# An antibody interface on an Nlp family transcriptional regulator

The surface covered by the binder joined helices carrying lysines and hydrophobic side chains with the target's amino terminus and an adjoining loop. The target was an Nlp family transcriptional regulator from Hyphomicrobiales, possibly a single domain of it, and the binder was an antibody Fv. All structures and effects on binding were computed, and none was tested experimentally.

Target sequence: MHEADILAAVRKSDFRFLPAIAQRYGVTDVALRASFKRPQLRAEKAISKALKIPLHILWPERWSPTGERLVRRGRTAKRAA

Starting design: VH: QVQLVQSGAEVKKPGSSVKVSCKASGYNFRYSDIEWVRQAPGQGLEWMGIIMPIYGKTDYNQRFKGRVTITADESTSTAYMELSSLRSEDTAVYYCARMDFGADEYESLWGQGTLVTVSS VL: DIVMTQTPLSLSVTPGQPASISCRSSQSLLSLLGGSFLHWYLQKPGQSPQLLIYEVSNRASGVPDRFSGSGSGTDFTLKISRVEAEDVGVYYCMQFKQFPLTFGQGTKLEIK

The predicted pose of the binder on its target:
Amino acid sequence: MHEADILAAVRKSDFRFLPAIAQRYGVTDVALRASFKRPQLRAEKAISKALKIPLHILWPERWSPTGERLVRRGRTAKRAA
Amino acid sequence: QVQLVQSGAEVKKPGSSVKVSCKASGYNFRYSDIEWVRQAPGQGLEWMGIIMPIYGKTDYNQRFKGRVTITADESTSTAYMELSSLRSEDTAVYYCARMDFGADEYESLWGQGTLVTVSS
Amino acid sequence: DIVMTQTPLSLSVTPGQPASISCRSSQSLLSLLGGSFLHWYLQKPGQSPQLLIYEVSNRASGVPDRFSGSGSGTDFTLKISRVEAEDVGVYYCMQFKQFPLTFGQGTKLEIK
């Protein structure tokens, strides 16, 4: 999904804003915002859970349709070594 | 309430086609996958394919060799499965399902099933 | 395709006794994140299949804690600690590591 569409889905959800998702799932607002630009494993899962939208729909380049992680390193992991 | 409601039972002749509908309600149809699974009488479950409505993307079980076509209409929140060149072994109950792979919390939702009988 | 093999295919159990169902895959179902791409479904008589256990060991909403799942990679087990009359039906394992999704043959559970 495009970042604008994800943010619109957040606005239409029971959370309405990223800080509410951050508080509910124990992730930082910075990590949630970073997830739109680069892989952020925990933040991606938090958004998926909050919106009830599968990870592969939100980020098809990062997750397979069966839920396999397609990127080896997320923001919560080390940089590629 | 969240549900998938399928079209009614059908009786078909060999060589014809059937199109089963699956109407979704209670959630945003655009943001969930719809899958099709069939079950012949007294037999197990067989996965037929999937549609991702947001991308219009499909993936099919090659066992059906292009006889299956899955489509979606977002304006009516309805998915369709069409099976062509029907044979007697296609007699089965056809289910639509929302399995939502990759979601952190898994919710499984199945339609009530549609019996398709293929007989001469 | 990944072939899923269930044993036994039929199981007759006295109420209150335990039951165990085995499921084996022809290829590893391991995820890179840990865990395995396997679900268990129950189809009660005359009903659509319902999710019972997701990702090997997690009970779906409303599933009693007498149901448990275990295993990794290629070998998986569903256990019912004390079978009740409402547990009758056909149990299926399903792999979702890759398309096409594949089910085991099913295990029919009956009460003696």
């Amino acid at each position: 999904m495009h970042e604008a569409d994800i943010l619109a889905a957040v606005r239409k959800s029971d959370f309405r804003f990223l800080p509410a998702i951050a508080q509910r799932y124990g992730v930082t607002d910075v990590a949630l915002r970073a997830s739109f630009k680069r892989p952020q494993l925990r933040a991606e899962k938090a958004i998926s859970k909050a919106l009830k939208i599968p990870l592969h729909i939100l980020w098809p380049e990062r997750w397979s349709p069966t839920g396999e992680r397609l990127v080896r390193r997320g923001r919560t992991a080390k940089r590629a070594a | 309430q969240v549900q998938l409601v399928q079209s009614g039972a059908e009786v078909k002749k060999p060589g014809s086609s059937v199109k089963v509908s699956c109407k979704a309600s209670g959630y945003n149809f655009r943001y969930s996958d719809i899958e099709w699974v069939r079950q012949a009488p007294g037999q197990g479950l067989e996965w037929m394919g999937i549609i991702m409505p947001i991308y219009g993307k499909t993936d099919y079980n090659q066992r059906f060799k292009g006889r299956v076509t899955i489509t979606a209409d977002e304006s009516t929140s309805t998915a369709y499965m069409e099976l062509s060149s029907l044979r007697s072994e296609d007699t089965a109950v056809y289910y639509c399902a929302r399995m939502d792979f990759g979601a952190d919390e898994y919710e499984s939702l199945w339609g009530q099933g549609t019996l398709v009988t293929v007989s001469s | 395709d990944i072939v899923m093999t269930q044993t036994p295919l039929s199981l007759s159990v006295t109420p209150g006794q335990p039951a165990s169902i085995s499921c084996r895959s022809s290829q590893s179902l391991l995820s890179l994140l840990g865990g395995s791409f396997l679900h268990w479904y129950l189809q009660k008589p005359g009903q659509s299949p319902q999710l019972l256990i997701y990702e090997v060991s997690n009970r779906a909403s409303g599933v009693p804690d007498r149901f448990s799942g275990s295993g990794s990679g290629t070998d998986f087990t569903l256990k019912i600690s004390r079978v009740e009359a409402e547990d009758v039906g056909v149990y299926y394992c399903m792999q979702f590591k890759q398309f096409p999704l594949t089910f085991g043959q099913g295990t029919k559970l009956e009460i003696k």

Numbering runs sequentially along each chain, without an antibody scheme. Binder residues are marked heavy or light, and unmarked residues belong to the target. Each design was made from the running best, and only predicted improvements were carried forward.

## The light chain at the T66–E68 loop

The first design carried light K97T, replacing a lysine whose backbone hydrogen-bonded to T66. Predicted affinity diminished, and the starting design remained the running best. The variant could not be placed reliably on the target, so its contacts offered no explanation.

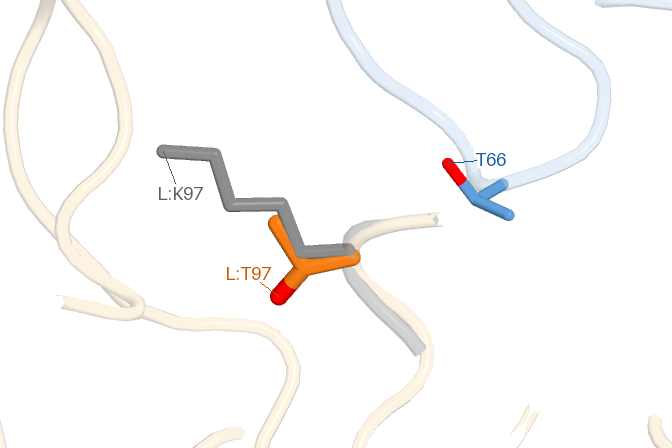
Light K97T laid onto the earlier pose near T66, with the old side chain gray, the new one orange and the target residue blue. Only one of the repeated predictions is pictured each time, with dashes for its possible hydrogen bonds; only those that persist from model to model count as bonds in the text.

Light F37K replaced a ring that lay against G67 and E68. In terms of modelled binding, this was a large improvement, and the design became the running best. The lysine hydrogen-bonded to the backbone of T66 and G67 while keeping contact with E68. Light S31 and light L32 gained hydrogen bonds to E68, although light F96 lost its own to T66. The loop's backbone carbonyls probably suited a flexible, positively charged donor better than a nonpolar ring.

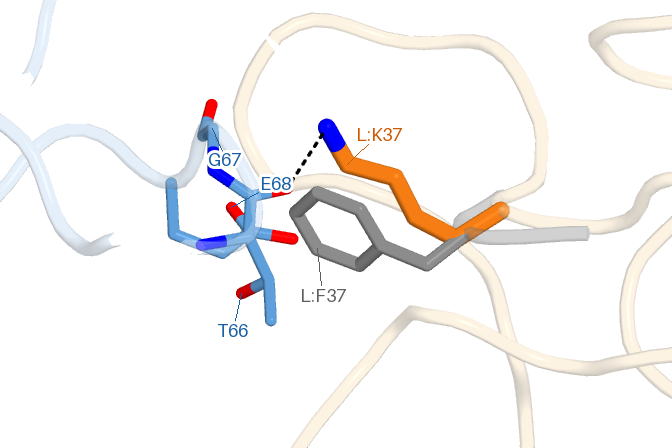
Light F37K beside target T66, G67 and E68.

## Heavy CDR3 and the K45–H56 stretch

Heavy D104E/light Q98S altered residues that only grazed K49 and T66, respectively. When the pair was tried, computed binding held steady, and neither edit was kept. The glutamate rested against K49, the serine made no lasting contact, and heavy G102 gained a backbone hydrogen bond with L55. Lengthening an already acidic side chain may have changed little near these lysines.

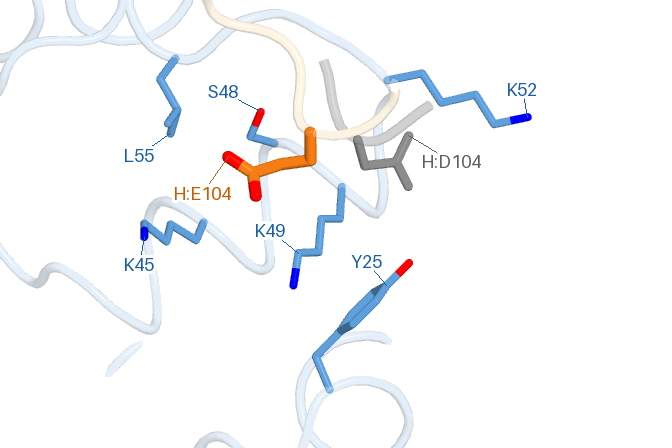
Heavy D104E with target residues including K45, S48, K49 and K52.

Heavy D100Y replaced an aspartate that had no stable contact with the target. With this edit, the target was expected to be held more tightly, and the design became the running best. The tyrosine packed against P54 and H56 and hydrogen-bonded to the L55 backbone, while heavy A103 reached K45 and L55 and heavy Y31 reached I57. An uncharged ring likely fitted the proline and histidine surfaces better than a carboxylate, which is costly to bury.

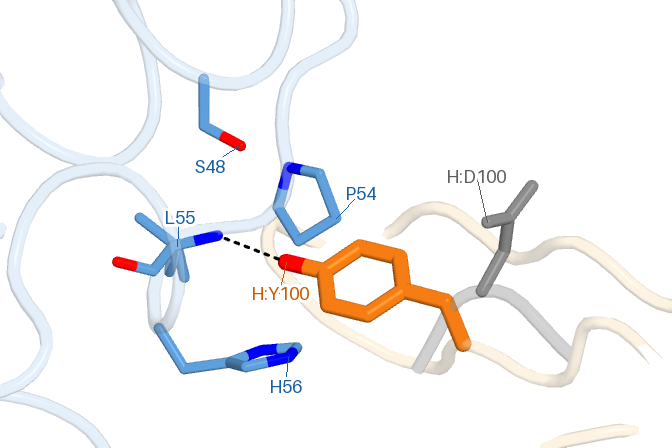
Heavy D100Y with target S48, P54, L55 and H56.

Heavy F101Y added a hydroxyl to a ring that brushed G67. Incorporating it was predicted to leave affinity unaltered, so phenylalanine stayed. The tyrosine met K52 and formed a backbone hydrogen bond with I53, but the bonds from heavy Y100 to L55 and light K37 to G67 disappeared. Gains and losses may have cancelled.

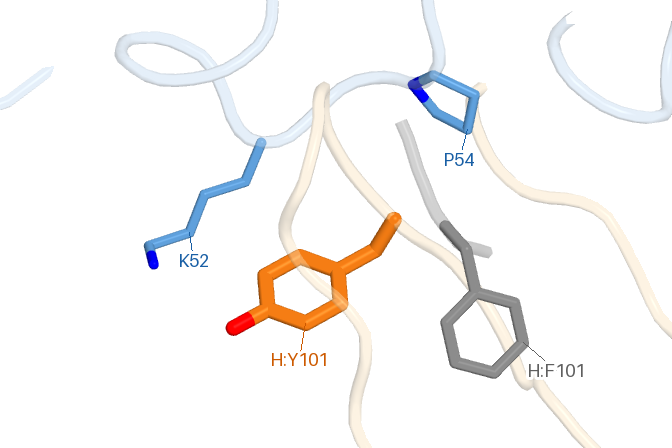
Heavy F101Y near target K52 and P54, with the old binder laid onto the new pose.

## Light CDR1 and the two CDR3 loops

Light K37Y removed the lysine that hydrogen-bonded to the backbone of T66 and G67. For this binder, the edit hindered modelled binding and was dropped. The tyrosine only skimmed T66, G67 and E68. Both aromatic residues had now fared worse than lysine, suggesting that a hydroxyl on a rigid ring could not substitute for a mobile, charged amine.

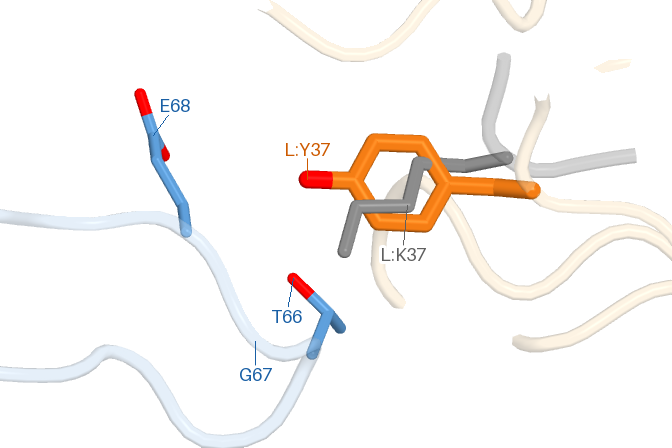
Light K37Y beside target T66, G67 and E68.

Heavy G102F/light F96L replaced a glycine in marginal contact with L55 and a ring resting on T66. Predicted affinity fell below that of the running best, which stood. Heavy F102 lay against S48 and K52 and light L96 still met T66, but heavy Y100 lost its H56 contact and its bond to L55. The added ring may have displaced the heavy loop, although neither edit was examined alone.

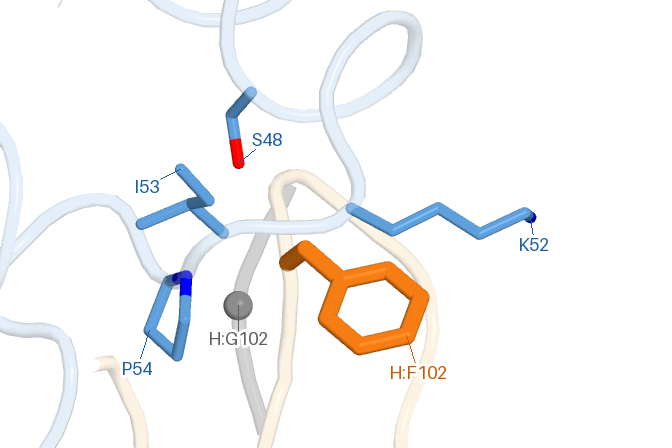
Heavy G102F near target S48, K52, I53 and P54, with the old binder laid onto the new pose.

Heavy Y100H exchanged the tyrosine that covered P54 and H56 and bonded to the L55 backbone. In terms of computed binding, it was neither a gain nor a loss, and tyrosine was retained. Histidine made only glancing contact with P54, H56 and P65. This suggested that having a ring in place of aspartate mattered more than the tyrosine's hydrogen bond.

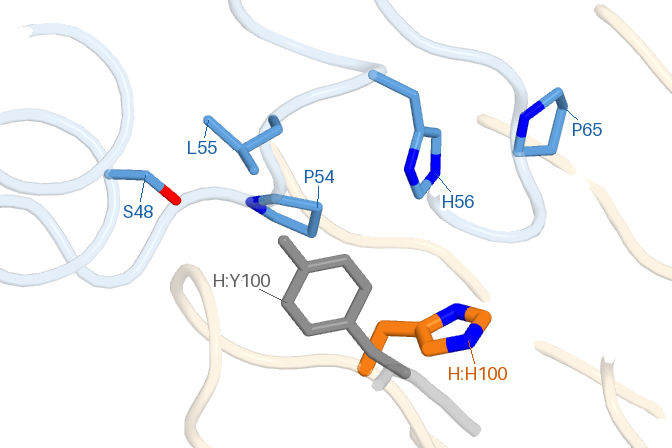
Heavy Y100H with target S48, P54, L55, H56 and P65.

## The patch around I57 and the P65–T66 edge

Heavy Y31F/Y100D changed one tyrosine that touched M1, I53 and I57 and another that engaged P54, L55 and H56. When these edits were tried, modelled binding dropped, and both were discarded. Heavy F31 kept M1 and I53, whereas heavy D100 scarcely reached P54. Undoing the earlier gain at heavy position 100 could account for the decline, leaving the effect of heavy Y31F unresolved.

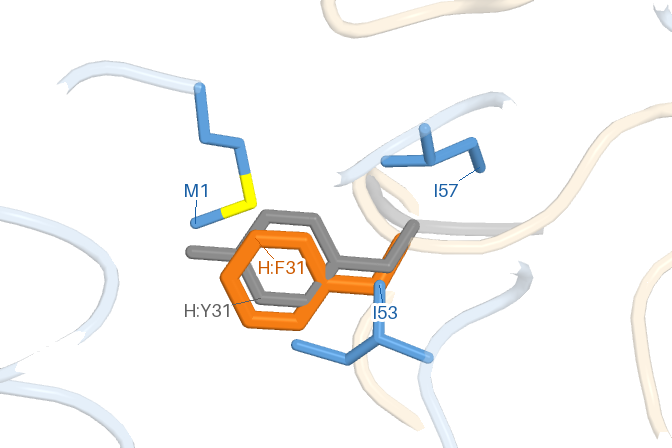
Heavy Y31F with target M1, I53 and I57.

Light F96N put a small amide in place of the ring on T66. The target was expected to be held equally tightly, and the edit was not adopted. Asparagine hardly touched T66, light K37 lost its bond to G67, and light K97 gained a salt bridge with E68. The ring's packing was apparently dispensable.

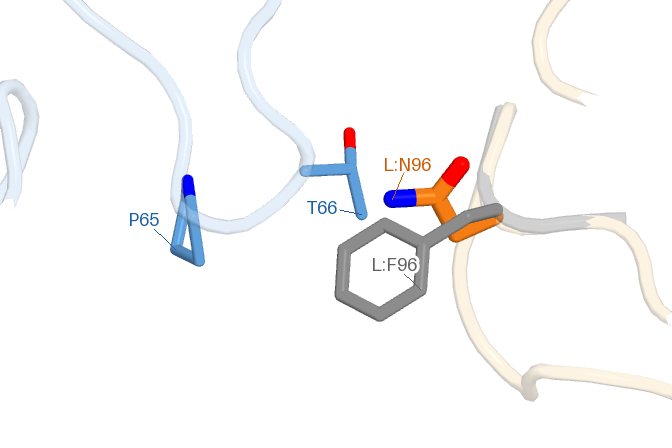
Light F96N beside target P65 and T66.

Heavy I54S shortened a side chain that lay against I57. Incorporating it reduced predicted affinity, so isoleucine stayed. Serine still reached I57, but heavy M52 lost its packing against I57, heavy Y31 against M1 and heavy D33 against H56. The isoleucine probably supported a hydrophobic cluster that a small polar residue could not maintain.

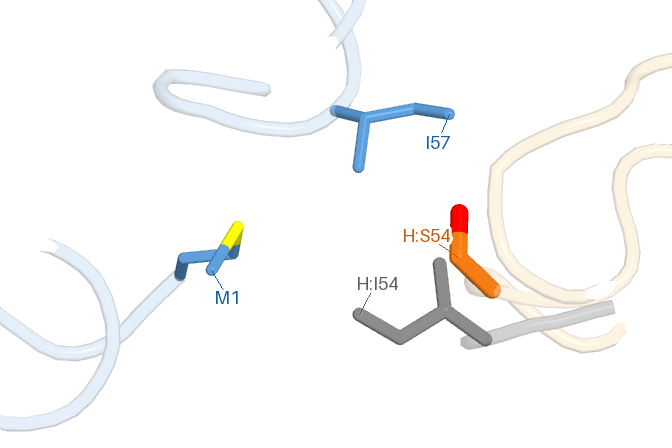
Heavy I54S with target M1 and I57.

Light F99M replaced a ring spanning P65 and T66. For this binder, the edit was computed to hinder binding and was set aside. Methionine kept only T66, and heavy M52 also lost P65. A flat aromatic face likely covered the proline better than a flexible chain did.

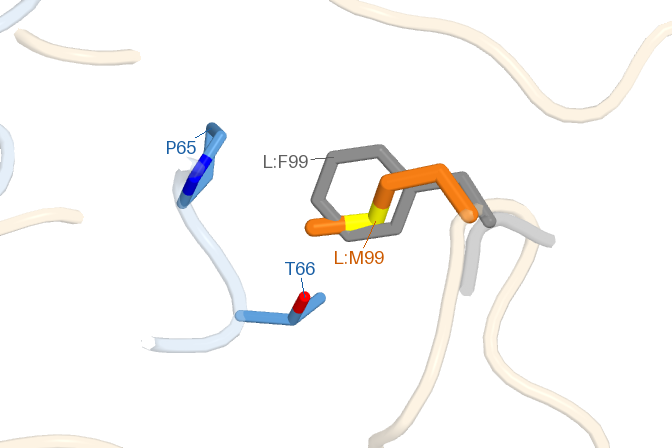
Light F99M beside target P65 and T66.

Light F96I substituted a branched aliphatic residue for the ring against T66. Predicted affinity matched that of the running best, which was unchanged. Isoleucine only brushed T66, while several heavy chain contacts were exchanged for others. As with asparagine, the result implied that close packing at this position contributed little.

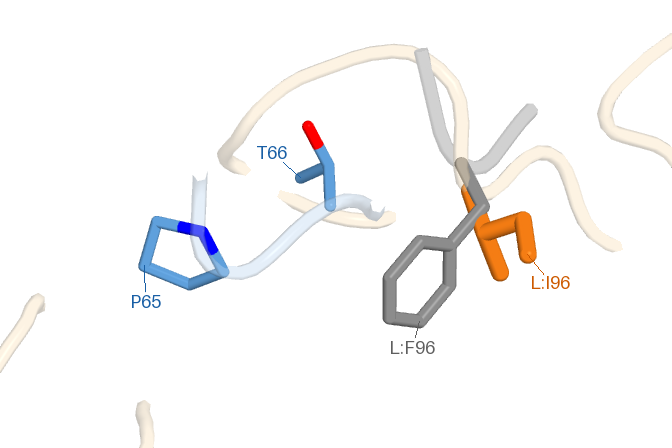
Light F96I beside target P65 and T66.

## Around E68 and H56

Light K97F replaced a lysine that lay against E68 and bonded to T66 through its backbone. In terms of modelled binding, it was no better or worse than the running best, and lysine remained. Phenylalanine preserved the backbone bond without the E68 contact, so the charge seemed unnecessary. Threonine's earlier loss might instead have reflected branching close to the backbone, though no dependable structure supported this.

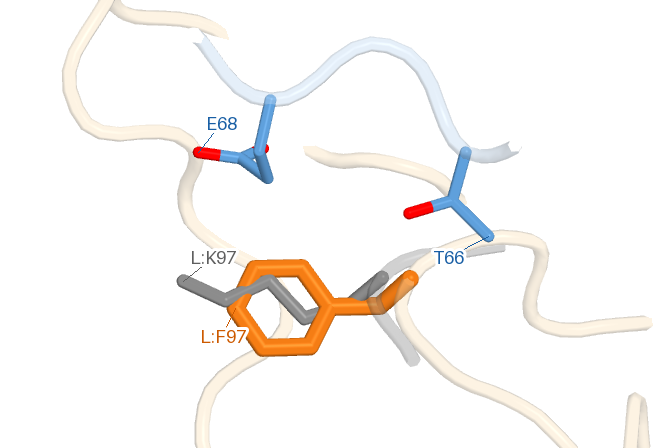
Light K97F with target T66 and E68.

Heavy D33T/G102I changed an aspartate that both hydrogen-bonded to and packed against H56, and the glycine that grazed L55. When this pair was tried, predicted binding rose, and the design became the running best. Heavy T33 kept the H56 packing without the hydrogen bond, and heavy I102 lay across K52, I53 and P54. Heavy A103 gained a backbone bond to S48 and light K37 a salt bridge with E68, while heavy Y100 lost its bond to L55. Isoleucine may have added nonpolar contact while, unlike phenylalanine, leaving heavy Y100 against H56, but the gain could not be assigned to either edit.

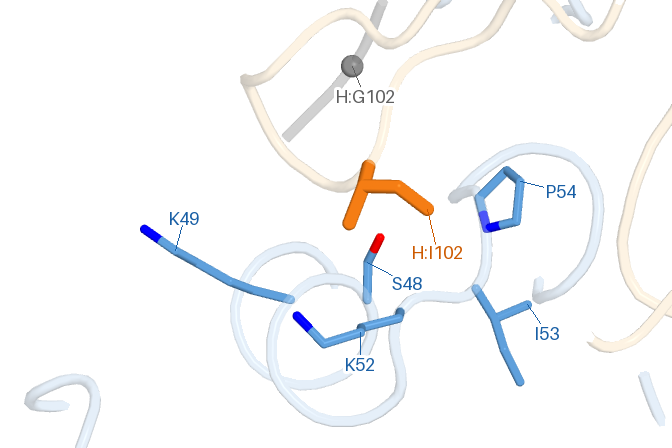
Heavy G102I near target S48, K49, K52, I53 and P54, with the old binder laid onto the new pose.

## The interface as a whole

The best design combined light F37K with heavy D33T/D100Y/G102I. It was predicted to bind far better than the starting design, and its interface was modelled with confidence.

Final design: VH: QVQLVQSGAEVKKPGSSVKVSCKASGYNFRYSTIEWVRQAPGQGLEWMGIIMPIYGKTDYNQRFKGRVTITADESTSTAYMELSSLRSEDTAVYYCARMYFIADEYESLWGQGTLVTVSS VL: DIVMTQTPLSLSVTPGQPASISCRSSQSLLSLLGGSKLHWYLQKPGQSPQLLIYEVSNRASGVPDRFSGSGSGTDFTLKISRVEAEDVGVYYCMQFKQFPLTFGQGTKLEIK

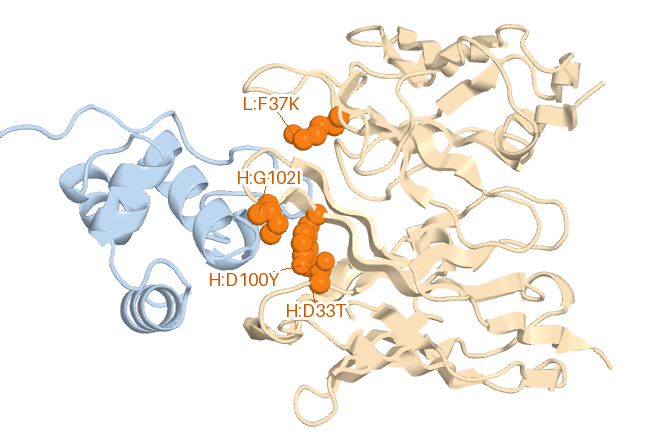
The whole final complex, with the target pale blue, the binder pale orange and side chains that differ from the start as orange spheres.

At the T66–E68 loop, the predictions favored a flexible, positively charged hydrogen-bond donor at light position 37, with an aromatic ring at light 99 to cover P65. Light S31 bonded to E68 and light L33 lay against L41, W63 and R69, though neither was varied. Light 96 tolerated polar and aliphatic replacements, and light 97, which bonded through its backbone, accepted lysine or phenylalanine.

Across K52–I57, the predictions favored largely nonpolar cover: tyrosine or histidine at heavy 100, and a bulky hydrophobic residue at heavy 54 among heavy Y31, heavy M52 and heavy Y55. Threonine at heavy 33 and isoleucine at heavy 102 were favored as a pair. The choices to avoid, on these predictions, were aromatic residues at light 37, threonine at light 97, methionine at light 99, serine at heavy 54, aspartate at heavy 100 and the combination heavy G102F/light F96L.